Designing a nanobody against a CHY-type domain-containing protein

The site on this CHY-type domain-containing protein posed a problem of mixed chemistry. Across its helices and loops, nonpolar side chains lay among acidic, basic and small polar ones, so a binder had to bury the former without depriving the latter of water or hydrogen-bond partners. All structures and binding outcomes described here were computed rather than measured.

Target sequence: MDTAGPAVKGLDVTALTQCAHWHSPRDIIAIRHKCCGEYYACISCHEALAGHAPLTWPRAERETKAVLCGKCRHELTIEEYLSCVSVCPGCQAEFNPGCSNHYHLYFEM

Starting nanobody: QVKLEESGGGLVQAGGSLRLSCAASGRTSDILAVGWFRQTPGKERELVAAILLISDFAHYADSVKGRFTISRDNAKSTVYLQMNSLKPEDTAVYYCAAKGLDSSFVYWGPGTQVTVSS

Residues are numbered sequentially along each chain, not by an antibody scheme, and belong to the nanobody unless marked as the target's. Each mutant was made from the running best, initially the starting nanobody, and compared with it.

1. The first mutant had leucine in place of Ala33 in CDR1 and tryptophan in place of Phe105 in CDR3. It was expected to be a much weaker binder, and no reliable complex emerged. Ala33 had rested against target Ser83, while Phe105 had made no lasting contact. Leucine may have crowded a close fit, though the tryptophan could also have contributed.

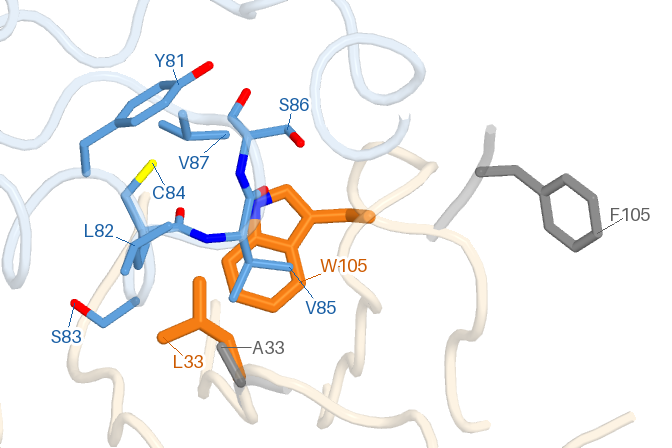
Leu33 and Trp105, overlaid on the earlier pose near target Leu82 to Val85, with old side chains gray, new ones orange and target residues blue. These views use one predicted model apiece and draw its polar contacts as dashes; a bond that most other predictions lack is treated as absent in the text.

2. With leucines in place of Lys99 and Ser104 in CDR3, the mutant was expected to bind far more weakly. Lys99 had lain against target Val85 and Pro97 and hydrogen-bonded to target Ser100 and the Pro97 backbone; Ser104 had bonded to target Asn101. Leucine side chains cannot form such bonds, which may explain why no dependable pose was found.

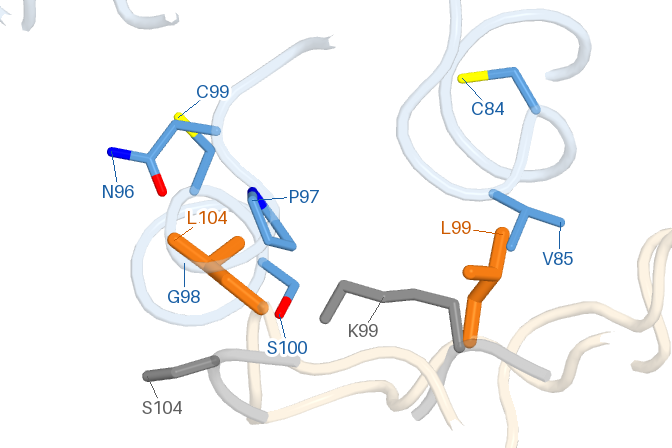
Leu99 and Leu104, overlaid on the earlier pose near target Val85, Pro97 and Ser100.

3. In CDR2, serine in place of Ala50, alanine in place of Ile54 and methionine in place of Phe57 gave a much weaker predicted binder. Ser50 gained a hydrogen bond to the target Ser83 backbone, and Ala54 lost a slight contact with target Arg62. Phe57 had covered target Glu79 and Glu80, but methionine covered only Glu79. The new bond apparently could not offset the lost packing.

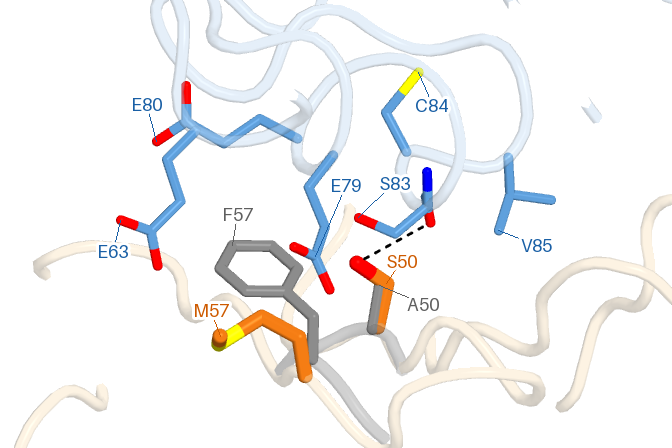
Met57 and Ser50 near target Glu79, Glu80 and Ser83.

4. Tryptophan in place of Leu101 in CDR3 was expected to weaken binding. Leucine had only grazed target Ser100, Tyr103 and Met109. The indole settled against that methionine, but Leu32 lost its own contact there and Ser104 lost its bond to target Asn101. The larger side chain seemed to gain its contact at its neighbors' expense.

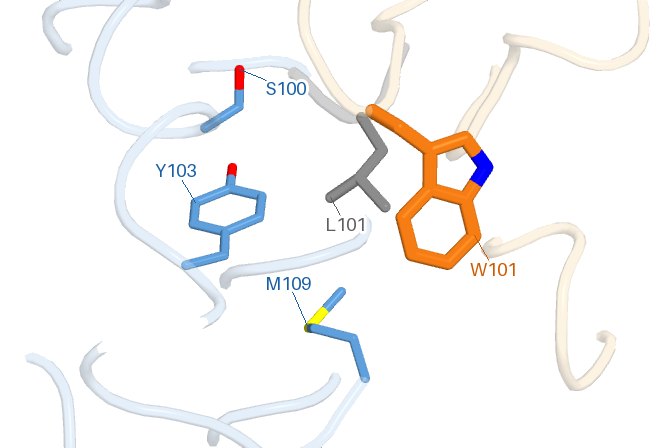
Trp101 with target Ser100, Tyr103 and Met109.

5. Methionine in place of Val34 in CDR1, with histidine in place of Phe57, was expected to make a far weaker binder. Its position on the target was uncertain. Val34 had scarcely reached target Val85, whereas Phe57 had lain across target Glu79 and Glu80. The smaller, more polar ring may have packed less well, but its effect was not isolated.

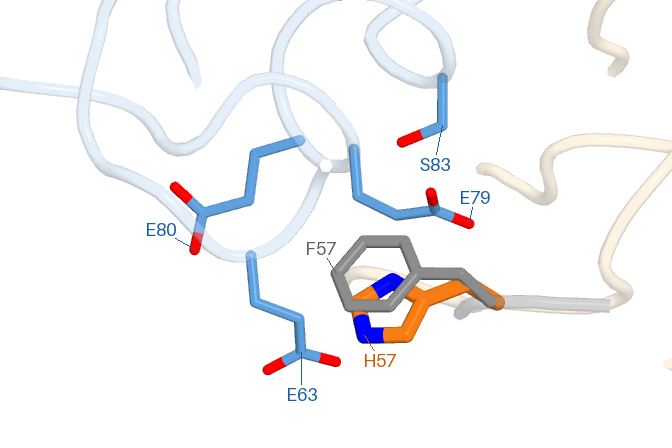
His57 with target Glu63, Glu79, Glu80 and Ser83.

6. This mutant carried tyrosine in place of Leu32 and histidine in place of Gly35 in CDR1, plus alanine in place of Ser104. Much weaker binding was expected, with no trustworthy pose. Leu32 had nestled against target Leu82, Tyr103 and Met109, Gly35 had brushed target Val85, and Ser104 had bonded to target Asn101. The added rings plausibly overfilled the interface.

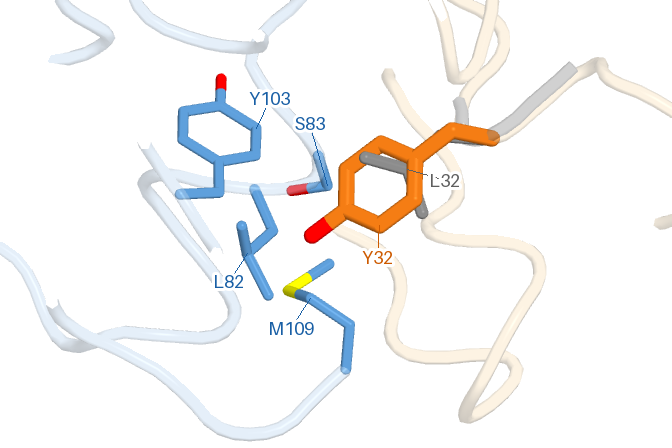
Tyr32, overlaid on the earlier pose near target Leu82, Tyr103 and Met109.

7. Glutamate in place of Ile54 in CDR2 was expected to give a stronger binder. Isoleucine had made only glancing contact with target Arg62, whereas the carboxylate formed a salt bridge with it. Pairing the charges evidently outweighed the loss of contact between Leu32 and target Met109. This mutant became the running best.

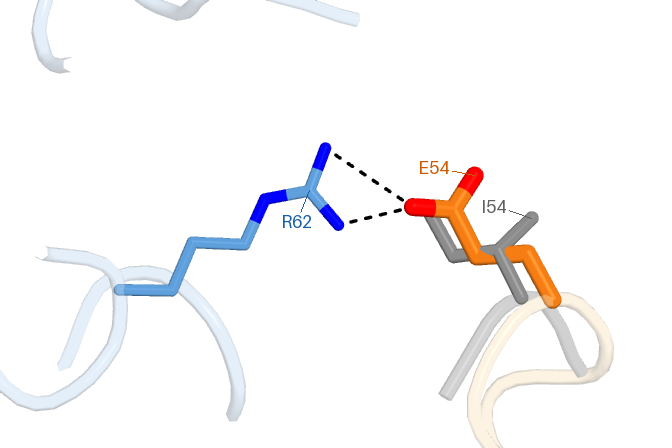
Glu54 beside target Arg62.

8. With alanine in place of Phe57 and phenylalanine in place of Leu101, a much weaker binder was expected. Phe57 had spanned target Glu79, Glu80 and Ser83, but alanine kept only Glu79. Phe101 reached target Met109 while giving up leucine's contact with target Tyr103 and its backbone bond to target Ser100. Both changes resembled earlier setbacks, and either could have been responsible.

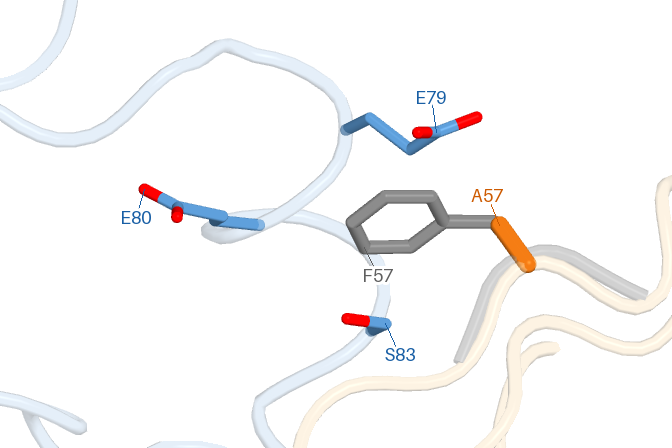
Ala57 with target Glu79, Glu80 and Ser83.

9. Serine in place of Ala33, together with threonine in place of Ala58 in CDR2, yielded a stronger predicted binder and the next running best. Ser33 stayed against target Ser83 and added a hydrogen bond to the target Leu82 backbone. Position 58 made no steady contact before or after. Serine was thus the likelier contributor, although it was not tested alone and its bond did not persist in later structures.

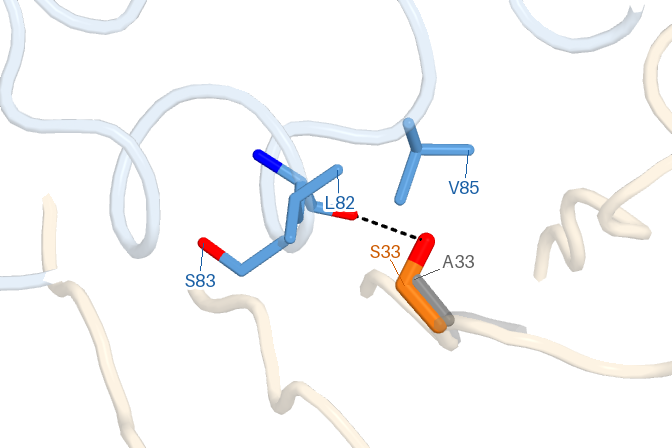
Ser33 with target Leu82, Ser83 and Val85.

10. CDR3 received histidine in place of Lys99, leucine in place of Asp102 and alanine in place of Ser104. The mutant was expected to be a stronger binder and became the running best. His99 preserved lysine's packing on target Val85 and Pro97 and its bond to the Pro97 backbone. Ala104 exchanged a bond to target Asn101 for packing on target Gly98, while position 102 still only skimmed that asparagine. Positions 99 and 103 lost bonds to target Ser100, so the contacts did not readily explain the gain.

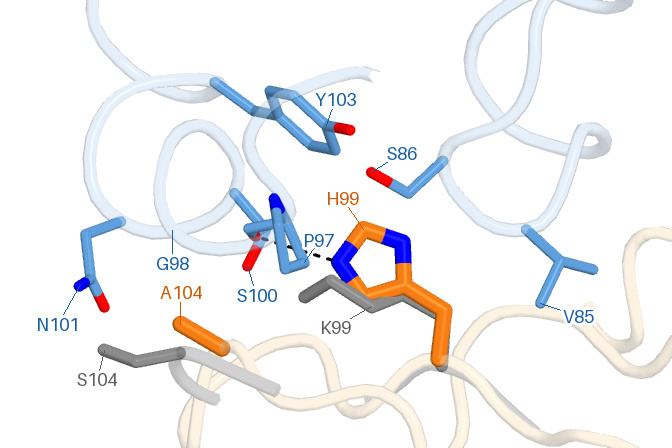
His99 and Ala104 near target Val85, Pro97, Gly98 and Asn101.

11. Aspartate in place of Gly100 in CDR3 left expected binding about the same, so the running best stood. The backbone bonds from positions 100 and 101 to target Ser100 disappeared, and aspartate found no steady partner. His99 bonded to that serine instead, perhaps compensating.

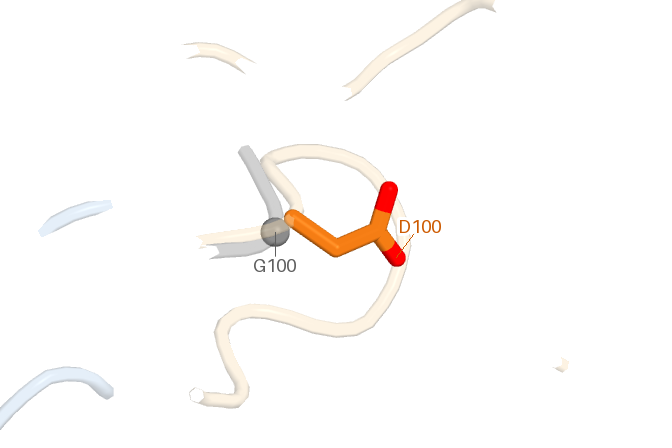
Asp100, with no target residue close enough to be drawn.

12. With isoleucine in place of Leu53 in CDR2, the mutant was expected to bind about equally well and was not kept. Neither isomer made steady contact with the target, so moving the branch point probably mattered little.

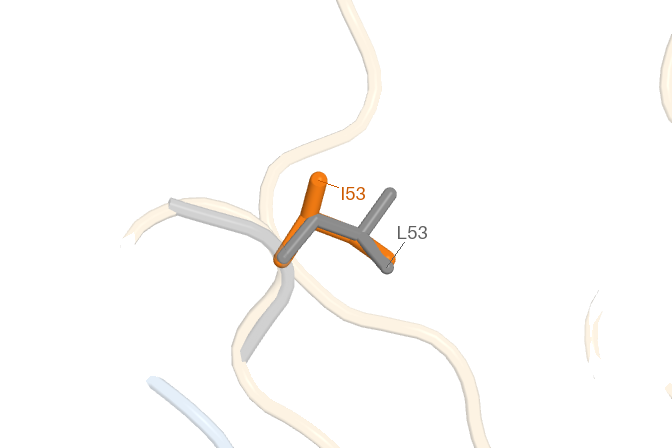
Ile53, with no target residue near enough to show.

13. Valine in place of Ser33 was expected to produce a much weaker binder. It retained contact with target Ser83 and reached target Val85, and CDR3 gained backbone bonds to target Ser100. However, framework residues Glu46 and Leu47 released target Gln92, and Phe57 left target Glu80. The branched side chain apparently shifted the whole interface, suggesting that this position had room only for a small residue.

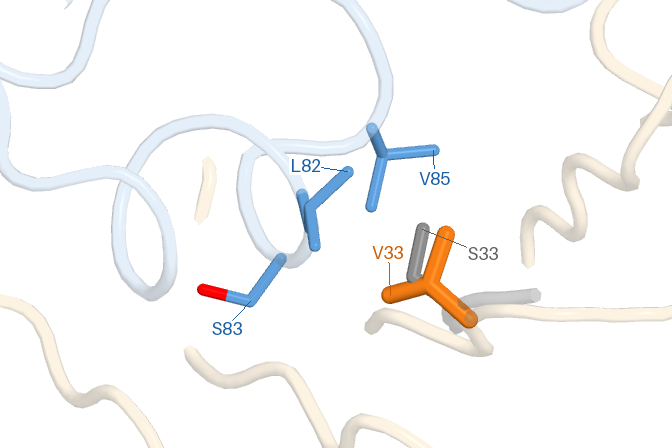
Val33 with target Leu82, Ser83 and Val85.

14. Tyrosine in place of His99 and serine in place of Leu102 gave a binder of similar expected strength, which was not adopted. Tyrosine kept histidine's contacts, extended to target Ser86, and hydrogen-bonded to target Tyr103 and the Ser100 backbone. Position 102 remained marginal. Meanwhile Gly100 lost its bond to target Ser100 and Val106 left target Pro97, possibly canceling the gains.

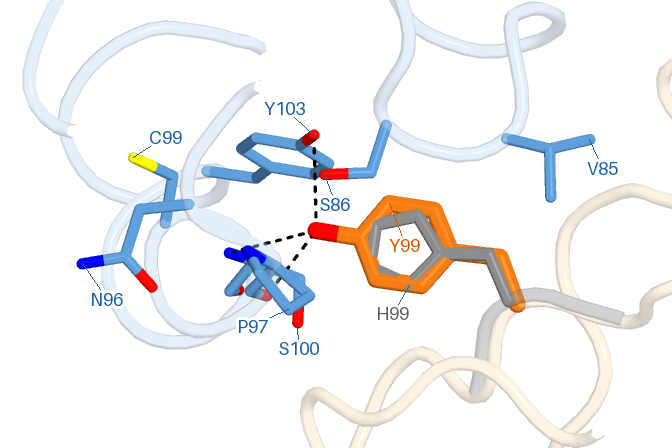
Tyr99 among target Val85, Ser86, Pro97, Ser100 and Tyr103.

15. Isoleucine in place of Val34, threonine in place of Phe57 and alanine in place of Val106 in CDR3 were together expected to weaken binding greatly. Position 34 still hardly met target Val85. Thr57 hydrogen-bonded to target Glu79 but abandoned target Glu80 and Ser83, and Ala106 lost most of valine's contact with target Pro97. Again, new polar contacts seemed a poor exchange for packing.

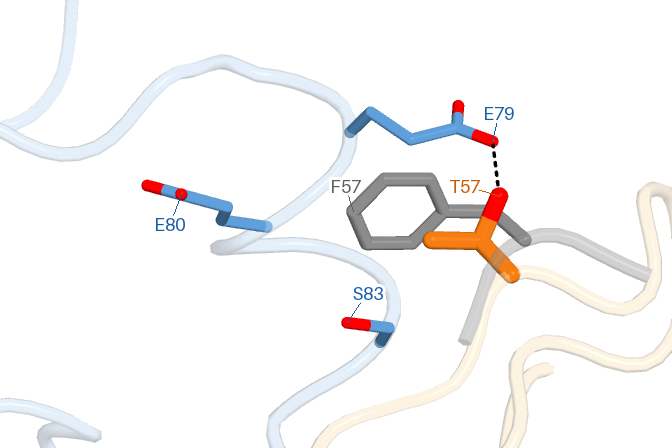
Thr57 with target Glu79, Glu80 and Ser83.

16. The next mutant combined isoleucine in place of Leu53, phenylalanine in place of His99 and proline in place of Val106. It was expected to be a far weaker binder and had no convincing pose. Ile53 alone had been harmless, which pointed to the other changes, both at residues that had lain against target Pro97. Phenylalanine lacks histidine's hydrogen-bonding atoms, and proline may have distorted CDR3.

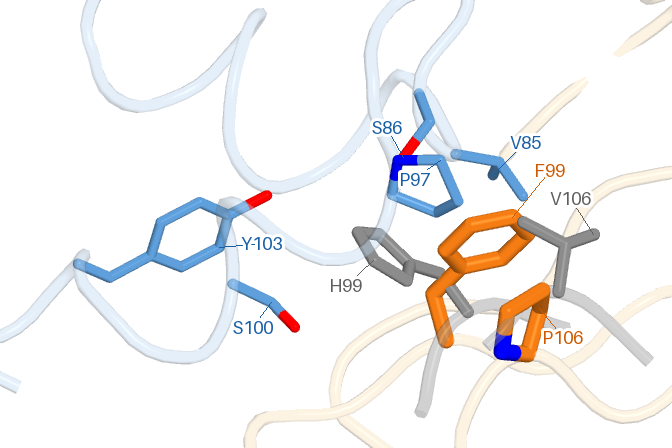
Phe99 and Pro106 near target Val85, Pro97 and Tyr103.

17. Phenylalanine in place of Leu32, with valines in place of Ala97 and Leu102 in CDR3, gave a weaker predicted binder. Phe32 kept target Leu82 and Tyr103 and added target Ser100, while position 102 stayed peripheral. Val97 pressed on target Val85, which alanine had only brushed, but framework Phe37 lost that contact and Glu46 left target Gln92. The extra bulk may have displaced existing packing.

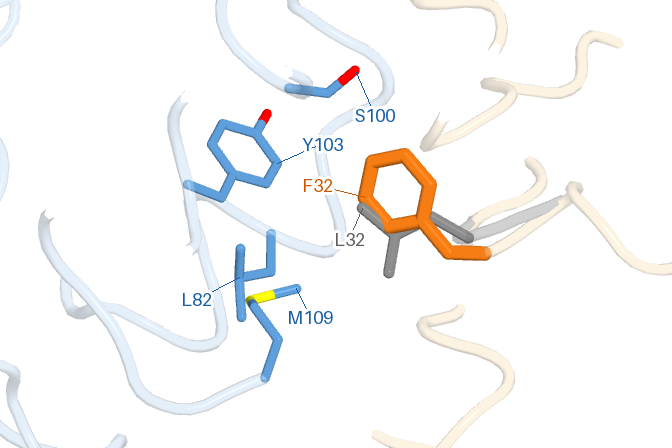
Phe32 with target Leu82, Ser100, Tyr103 and Met109.

The best design overall was mutant 10, which carried Ser33, Glu54, Thr58, His99, Leu102 and Ala104. Its complex was modelled with confidence, and it was expected to be a much stronger binder than the starting nanobody.

Final nanobody: QVKLEESGGGLVQAGGSLRLSCAASGRTSDILSVGWFRQTPGKERELVAAILLESDFTHYADSVKGRFTISRDNAKSTVYLQMNSLKPEDTAVYYCAAHGLLSAFVYWGPGTQVTVSS

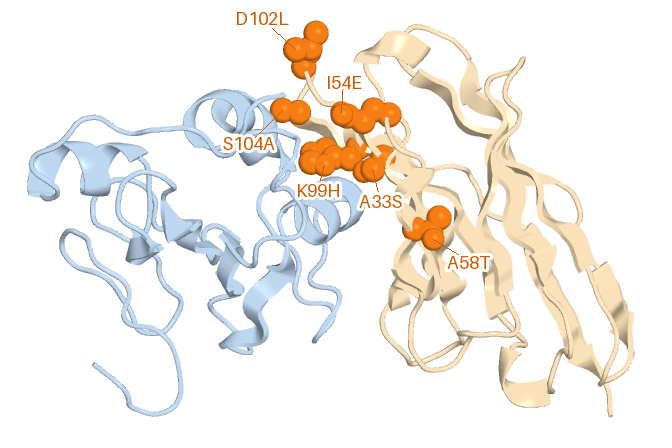
The final complex, with the target pale blue, the nanobody pale orange and side chains differing from the start as orange spheres.

The predictions favored an acidic residue at position 54, which in the final complex paired with target Arg59 and Arg62, and a small alanine or serine at 33 against target Ser83. They favored phenylalanine at 57, across target Glu79, Glu80 and Ser83: every mutant lacking it fared much worse, although each had other changes. Position 99 appeared to need a side chain able both to pack on target Val85 and Pro97 and to hydrogen-bond, as lysine, histidine and tyrosine could.

Leu32 on target Leu82 and Tyr103, Val106 on target Pro97, and the framework contacts with target Val85, Val87 and Gln92 seemed worth preserving. The predictions disfavored larger residues at 33, mutants with aromatic rings at 32 or 101, and new contacts bought by disturbing established ones.